Researcher: The target is a C-type lectin domain of mouse macrophage mannose receptor 1, and the binder is a nanobody.

Target sequence: KTSMCFKLYAKGKHEKKTWFESRDFCKAIGGELASIKSKDEQQVIWRLITSSGSYHELFWLGLTYGSPSEGFTWSDGSPVSYENWAYGEPNNYQNVEYCGELKGDPGMSWNDINCEHLNNWICQ

Starting nanobody: QLQLVESGGGLVQAGGSMRLSCAASGSISPYAMGWHRQAPGKQRELVAAINNGVTYDDDSVKGRFTISRDNTKNTVYLQMNSLKVEDTAVYYCARLIHGGSGANYWGQGTQVTVSS

The two are predicted to dock like this:
């Protein structure tokens, strides 16, 4: 059993946040944007999504683009080793600043998207 | 056991300012701290938080409330400006649980009443 605790923040349109705002929110309350470092952690988050009724919602994860040599990293500074990118992702669409989001469905796939998009988020 | 004691509340006219203080009986240095409020008939809500210099203020108080701390005095502050009648509530200081899941120590609360 994983020791990581996650909390979902599923919000109405006007309460959603950019990736940066979500990161700062999580940090200010003593946490961090969520990293998913194993299939077990992915399953924990999936159970939270099902129990809260947040099906098909999109959530910021701690995924951010570091550099061409580093690729995506977690906001806690650790490298991304476990991956669950959707087919064809990350695709770096439109060459803008990139952050990673989670689709709250059974596949639990990740997508890269403009960090300024407003989204739900997950803290750990 | 940590004790948190709020002070500085009272009656203030709309548009006015007020500063709340929260004195802790022990070190708060490594912990995230927050201010919550509870209006009559409503659930307690987080209005501001601070951890390692990173701050959060809720959209309902954005730009009007500023949280700060002085770790040498084990004290947390809430500066409240441009107060509105809807800010009327009991305000609670809290030490937040590591990982952001809530609070494990609460003060007794201080009443803030904003009159029109």
């Amino acid at each position: 059993k994983t020791s990581m605790c996650f909390k979902l923040y599923a919000k109405g349109k006007h309460e959603k946040k950019t990736w940066f705002e979500s990161r700062d929110f999580c940090k200010a309350i003593g946490g961090e944007l969520a990293s998913i470092k194993s299939k077990d952690e992915q399953q924990v988050i999936w159970r939270l999504i099902t129990s809260s009724g947040s099906y098909h919602e999109l959530f910021w994860l701690g995924l951010t683009y570091g550099s061409p040599s580093e690729g995506f990293t977690w906001s806690d500074g650790s490298p991304v080793s476990y991956e669950n990118w959707a087919y064809g992702e990350p695709n770096n669409y439109q060459n803008v600043e990139y952050c990673g989001e989670l689709k709250g469905d059974p596949g639990m796939s990740w997508n890269d998207i403009n960090c300024e998009h407003l989204n739900n988020w997950i803290c750990q | 056991q940590l004790q948190l004691v709020e002070s500085g509340g009272g009656l203030v006219q709309a548009g006015g300012s007020m500063r709340l203080s929260c004195a802790a009986s022990g070190s708060i240095s490594p912990y995230a701290m927050g201010w919550h409020r509870q209006a009559p008939g409503k659930q307690r809500e987080l209005v501001a938080a601070i951890n390692n210099g990173v701050t959060y203020d809720d959209d309902s108080v954005k730009g009007r409330f500023t949280i700060s701390r002085d770790n040498t005095k084990n004290t947390v502050y809430l500066q409240m400006n441009s107060l509105k009648v809807e800010d009327t509530a009991v305000y609670y200081c809290a030490r937040l649980i590591h990982g952001g899941s809530g609070a494990n120590y609460w003060g007794q609360g201080t009443q803030v009443t904003v009159s029109s």

Where do they meet?

Modeller: Mainly along a target helix carrying Asp24, Phe25, Lys27, Ala28 and Ile29, followed by a loop at Gly30. Numbering is sequential along each chain, with no antibody scheme. Every structure and effect on binding here comes from computation rather than measurement.

In the nanobody's CDR2, Asn51 hydrogen-bonds to the backbone of target Lys27 and rests against Ala28 and Gly30. Binder Val54 lies across Asp24, Lys27 and Ala28, binder Tyr56 meets Phe25, and binder Ala49 covers Ala28 and Ile29. Ala32 in CDR1 and Leu96 in CDR3 both contact target Ile29.

Researcher: What happens if the nanobody takes asparagine 51 to histidine and leucine 96 to tryptophan?

Modeller: That mutant is predicted to destabilize the complex severely. It has no reliable binding pose, so its contacts are unknown. The larger rings may disrupt the hydrogen bond to target Lys27 or crowd Ile29.

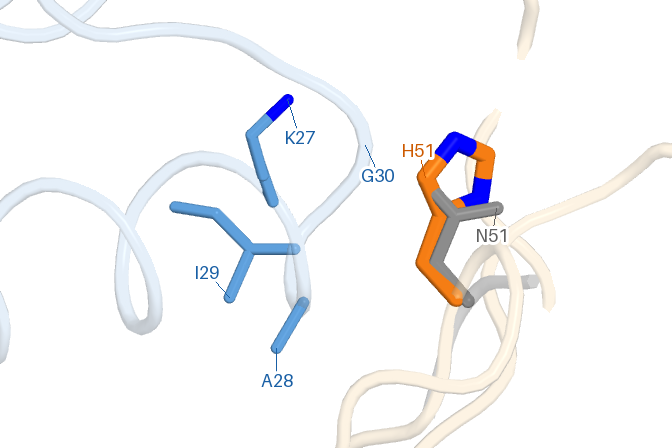
Asparagine 51 to histidine, overlaid on the starting pose near target Lys27, Ala28, Ile29 and Gly30, with the old side chain gray, the new one orange and the target blue. Throughout, dashed lines are the polar contacts of just the one model drawn; only those that persist from model to model count as bonds in the text.

Researcher: And isoleucine 50 to leucine with tyrosine 56 to arginine?

Modeller: The pair is expected to reduce affinity sharply, and the nanobody cannot be placed with confidence. Binder Ile50 only grazes target Ala28, whereas Tyr56 sits against target Phe25. Trading that aromatic contact for a charge is the likelier cause, though neither mutation is isolated.

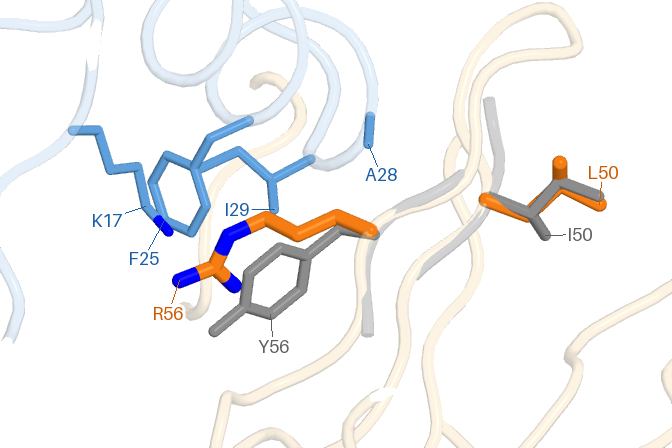
Tyrosine 56 to arginine and isoleucine 50 to leucine, overlaid on the starting pose near target Lys17, Phe25, Ala28 and Ile29.

Researcher: What about asparagine 51 to tyrosine alone?

Modeller: By itself it is predicted to destabilize the complex greatly, leaving no dependable pose. Asparagine's small amide reaches the backbone of target Lys27 while fitting beside Ala28 and Gly30. A bulky ring probably cannot do both.

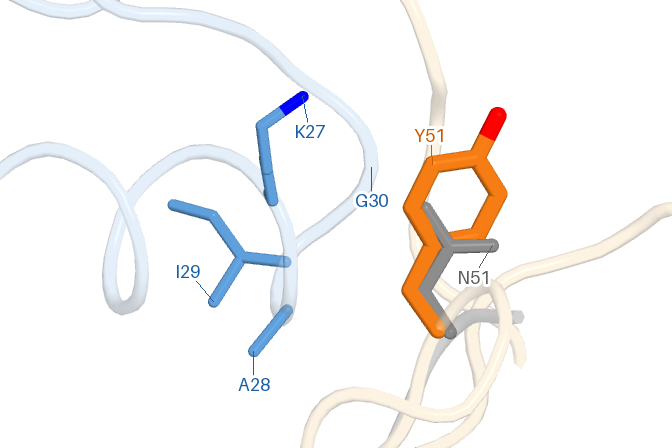
Asparagine 51 to tyrosine, overlaid on the starting pose near target Lys27, Ala28, Ile29 and Gly30.

Researcher: Asparagine 51 to aspartate, with leucine 96 to isoleucine?

Modeller: A large reduction in affinity is expected, and the pose is unresolved. Aspartate keeps asparagine's size but cannot donate a hydrogen bond to the target backbone. Isoleucine's different branching could also disturb the contact with target Ile29.

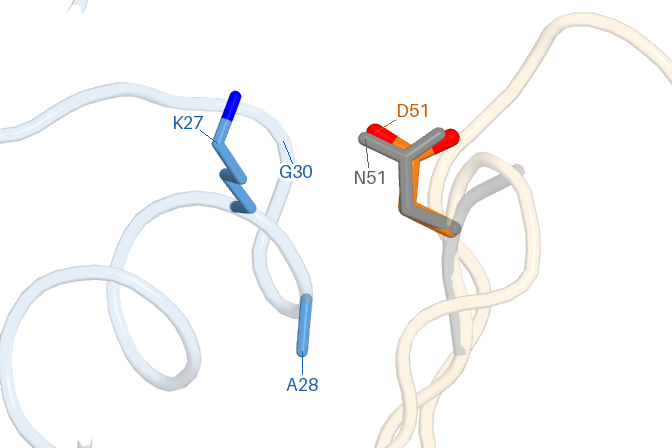
Asparagine 51 to aspartate, overlaid on the starting pose near target Lys27, Ala28 and Gly30.

Researcher: How does serine 101 to methionine fare?

Modeller: It is predicted to stabilize the complex, and this mutant becomes the current lead. Ser101 in CDR3 only brushes target Lys7, while methionine settles against Cys5, Lys7 and Gln124. Its long, flexible, nonpolar side chain seems to extend the interface onto a patch beyond the helix.

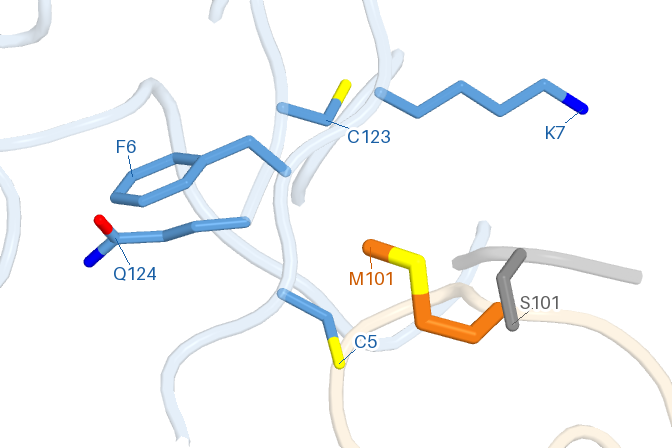
Serine 101 to methionine, with target Cys5, Phe6, Lys7, Cys123 and Gln124.

Researcher: On that lead, what do alanine 32 to lysine and isoleucine 50 to valine do?

Modeller: They are expected to reduce affinity greatly, with no credible pose. Binder Ala32 sits directly against target Ile29, where a long, charged side chain may not fit. Binder Ile50 has little target contact, but its mutation could contribute.

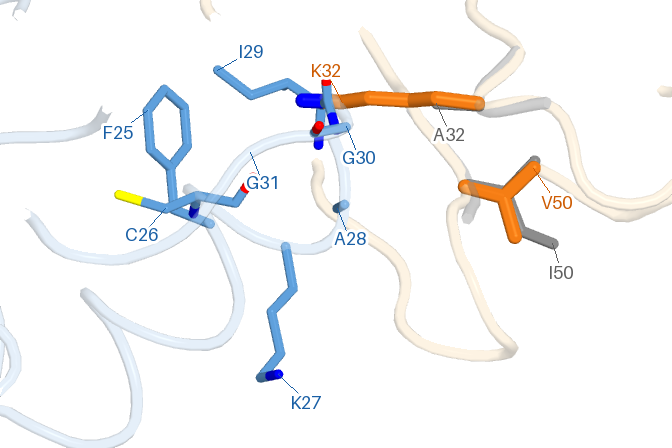
Alanine 32 to lysine and isoleucine 50 to valine, overlaid on the lead's pose near target Phe25 through Gly31.

Researcher: And asparagine 51 to aspartate with glycine 99 to aspartate?

Modeller: Strong destabilization is predicted, and the placement is uncertain. In the current lead, binder Asn51 bonds to the backbone of target Lys27, and binder Gly99 shares a backbone hydrogen bond with target Gly30. Negative charges so close to the target backbone could upset either bond.

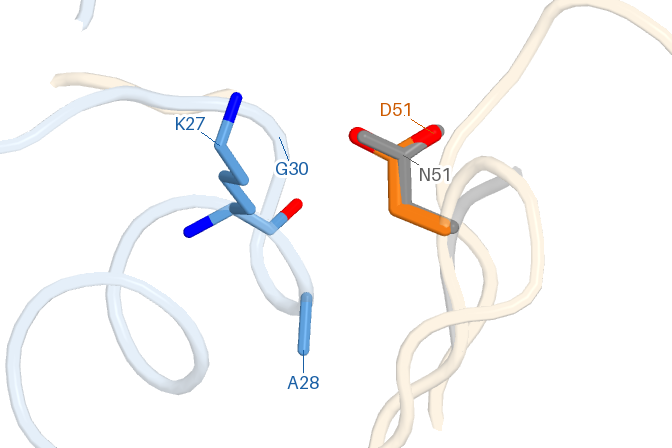
Asparagine 51 to aspartate, overlaid on the lead's pose near target Lys27, Ala28 and Gly30.

Researcher: What about alanine 32 to isoleucine and asparagine 51 to proline?

Modeller: This mutant is predicted to destabilize the complex badly, and no trustworthy pose emerges. Proline lacks the amide that bonds to target Lys27 and may bend CDR2, while isoleucine may crowd target Ile29.

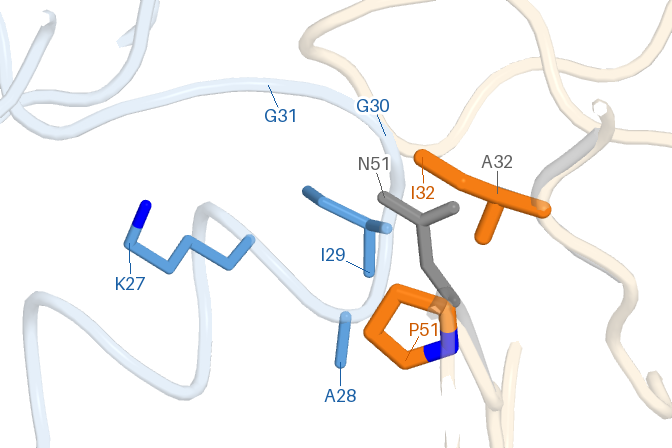
Alanine 32 to isoleucine and asparagine 51 to proline, overlaid on the lead's pose near target Lys27 through Gly31.

Researcher: Valine 54 to tyrosine, with histidine 98 to proline?

Modeller: Together they are expected to enhance affinity, and both join the current lead. Tyrosine meets target Asp24, Lys27 and Ala28 as valine does, perhaps covering them more broadly. Proline rests against target Gly30, which histidine only skims, although binder Gly99 loses its hydrogen bond to that residue. The gain cannot be assigned to either mutation alone.

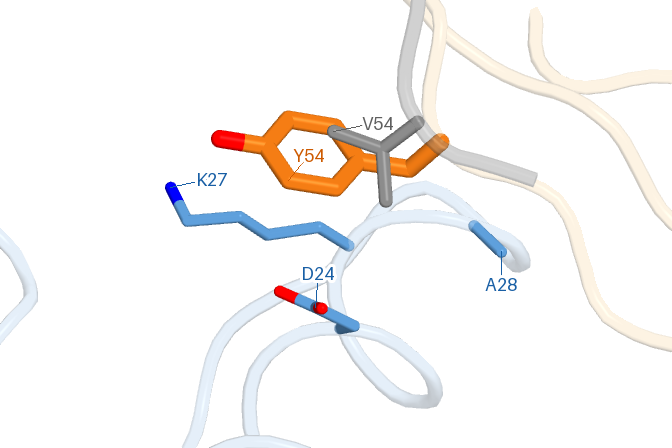
Valine 54 to tyrosine, with target Asp24, Lys27 and Ala28.

Researcher: What follows from asparagine 51 to leucine and tyrosine 54 to isoleucine?

Modeller: Predicted affinity falls steeply, and the binding mode is unclear. Leucine's side chain cannot hydrogen-bond to target Lys27. Isoleucine resembles the valine tolerated earlier at binder position 54, so suspicion falls mainly on the loss of Asn51.

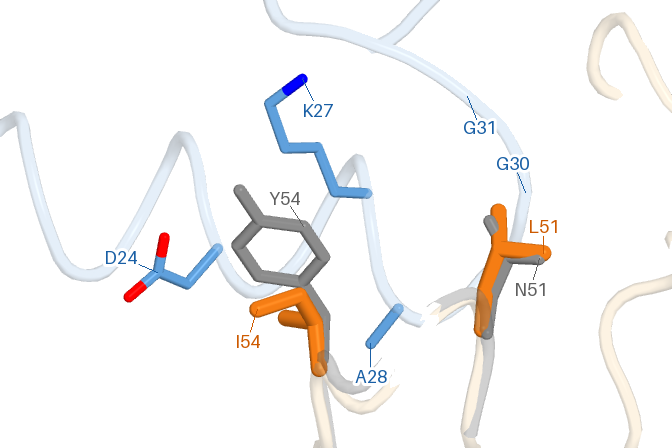
Tyrosine 54 to isoleucine and asparagine 51 to leucine, overlaid on the lead's pose near target Asp24, Lys27, Ala28, Gly30 and Gly31.

Researcher: And alanine 32 to asparagine with tyrosine 56 to isoleucine?

Modeller: These are predicted to destabilize the complex heavily, without a convincing pose. One puts a polar group beside target Ile29 and the other removes the ring that meets target Phe25. Either could be responsible.

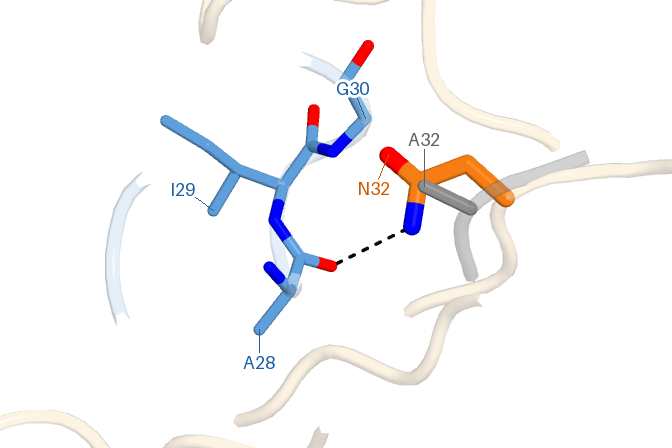
Alanine 32 to asparagine, with target Ala28, Ile29 and Gly30.

Researcher: Tyrosine 54 to arginine and threonine 55 to tyrosine?

Modeller: The combination is expected to reduce affinity drastically, and its contacts cannot be read reliably. Arginine might pair with target Asp24, but it also brings positive charge near Lys27 and gives up the ring over Ala28. Binder Thr55 hardly reaches target Ala28, and the effect of added bulk there is unknown.

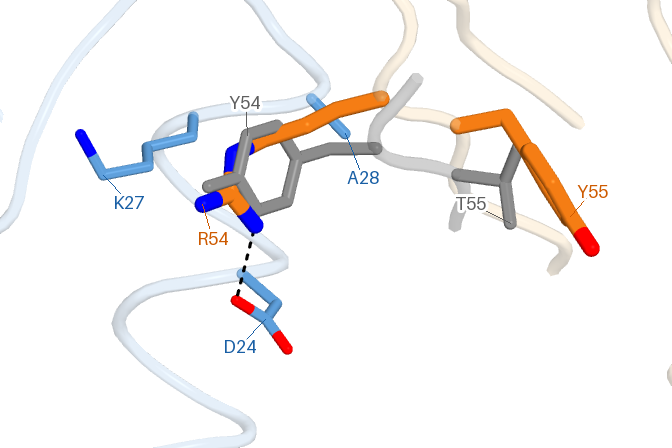
Tyrosine 54 to arginine and threonine 55 to tyrosine, with target Asp24, Lys27 and Ala28.

Researcher: What does glycine 99 to arginine do?

Modeller: It is predicted to destabilize the complex. Glycine lightly touches target Lys7, Ile29, Gly30, Gly31, Cys123 and Gln124. Arginine presses against Cys5 and Gln124, and binder Asp59 no longer sits near the like-charged target Glu15. Those changes look helpful, so the contacts do not explain the result. Perhaps the loop needs glycine's small size or flexibility.

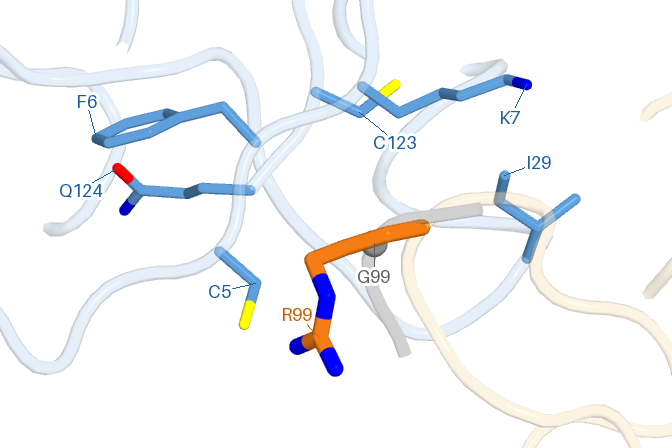
Glycine 99 to arginine, with target Cys5, Phe6, Lys7, Ile29, Cys123 and Gln124.

Researcher: How about isoleucine 97 to glycine with methionine 101 to arginine?

Modeller: Expected affinity is essentially unchanged, so the current lead stays. Methionine contacts target Cys5 and Lys7, whereas arginine lies against Cys5, Phe6 and Gln124 and hydrogen-bonds to the backbones of Cys5 and Gln124. Binder position 97 only grazes target Ile29 either way, but binder Gly99 gains a backbone hydrogen bond with that residue. Like charges also separate: binder Asp59 from target Glu15, and binder Lys62 from target Lys17. The cost of stripping water from arginine may offset these gains.

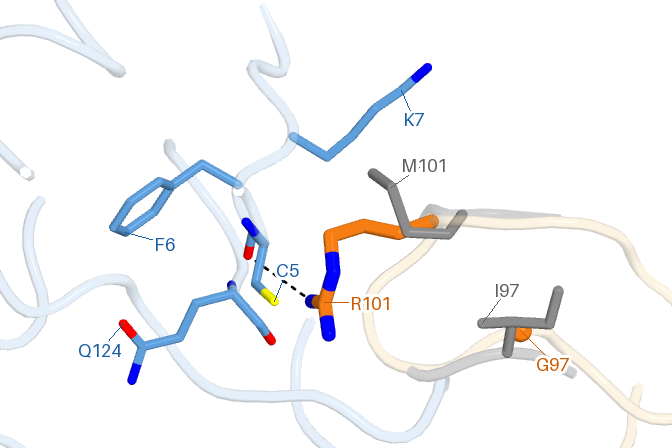
Methionine 101 to arginine and isoleucine 97 to glycine, with target Cys5, Phe6, Lys7 and Gln124.

Researcher: And aspartate 57 to tyrosine with isoleucine 97 to glycine?

Modeller: This pair is predicted to stabilize the complex, and both mutations are carried forward. Binder position 57 has no consistent target contact before or after, and position 97 still just brushes target Ile29. Elsewhere, binder Gly99 gains the backbone bond to Ile29, binder Met101 adds target Phe6 and Gln124, and the same like-charge pairs separate. Both Gly97 mutants show the new bond, suggesting that glycine lets CDR3 settle differently, though neither mutation is tested alone.

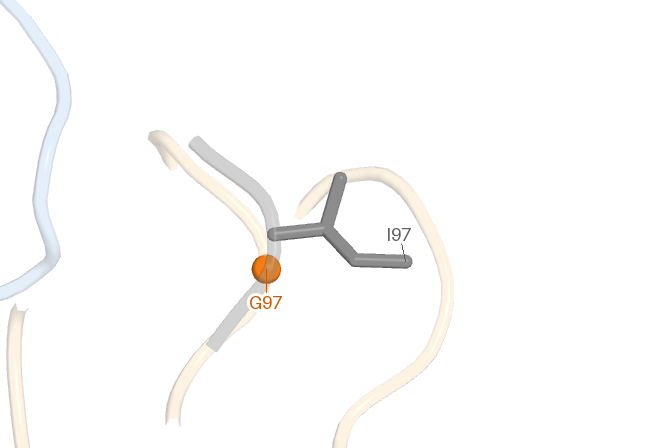
Isoleucine 97 to glycine, with no target residue near enough to be drawn.

Researcher: What about tyrosine 54 to glutamate and methionine 101 to isoleucine?

Modeller: They are expected to reduce affinity severely. Glutamate keeps contact with target Lys27 but loses Ala28 and Asp24, whose charge may repel it. Isoleucine keeps target Cys5, Phe6 and Lys7 but loses Gln124. A new contact between binder Leu46 and target Phe25 apparently cannot compensate.

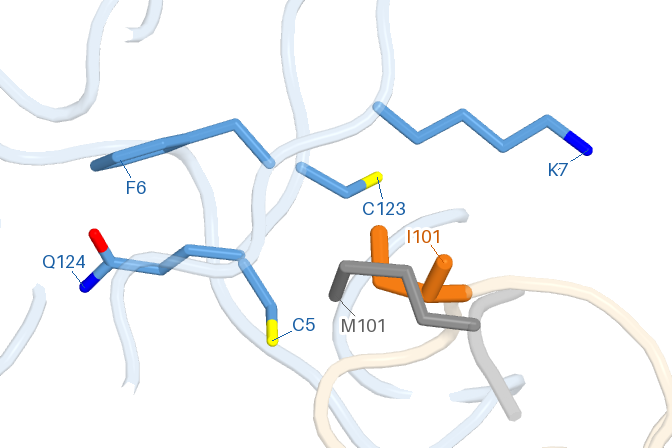
Methionine 101 to isoleucine, with target Cys5, Phe6, Lys7, Cys123 and Gln124.

Researcher: Tyrosine 54 to glycine, with glycine 99 to histidine?

Modeller: The prediction is a greatly destabilized complex, with no well-defined pose. Glycine removes the side chain covering the target helix, while histidine may displace the backbone that bonds to target Ile29.

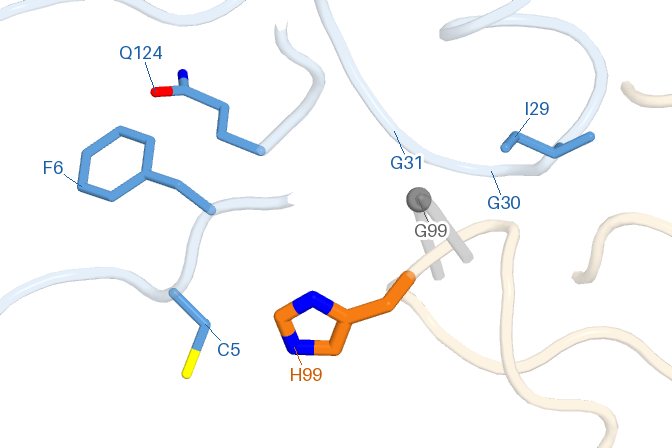
Glycine 99 to histidine, overlaid on the lead's pose near target Cys5, Phe6, Ile29, Gly30, Gly31 and Gln124.

Researcher: Which design ranks best overall?

Modeller: The one combining valine 54 to tyrosine, aspartate 57 to tyrosine, isoleucine 97 to glycine, histidine 98 to proline and serine 101 to methionine. Together these are expected to enhance affinity greatly over the start, although confidence in the modelled interface is moderate.

Its sequence: QLQLVESGGGLVQAGGSMRLSCAASGSISPYAMGWHRQAPGKQRELVAAINNGYTYYDDSVKGRFTISRDNTKNTVYLQMNSLKVEDTAVYYCARLGPGGMGANYWGQGTQVTVSS

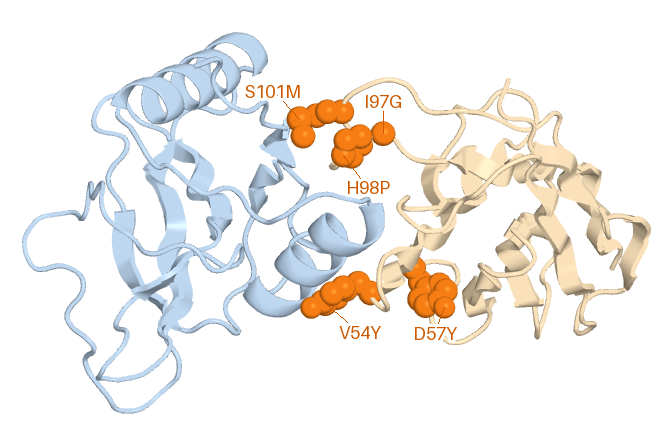
The whole final complex, with the target pale blue, the binder pale orange and the side chains that differ from the start as orange spheres.

Researcher: So what does this target want from a binder?

Modeller: The predictions favor a close fit along its helix. That means binder Asn51 bonding to the backbone of target Lys27, small alanines at binder positions 32 and 49 against target Ile29 and Ala28, and a nonpolar Leu96 also meeting Ile29. They favor an aromatic residue at binder position 56 beside target Phe25, and an uncharged one, tyrosine in the best design, at 54 across target Asp24, Lys27 and Ala28.

In CDR3, they favor Gly97, Pro98 and Gly99 together, with Gly99 bonding to the backbone of target Ile29, and a long, nonpolar Met101 reaching target Cys5, Phe6, Lys7 and Gln124.

They argue against replacing binder Asn51 or enlarging Gly99. On the weaker evidence of paired mutations, they also discourage bulk at binder position 32, charge or glycine at 54, and losing the ring at 56.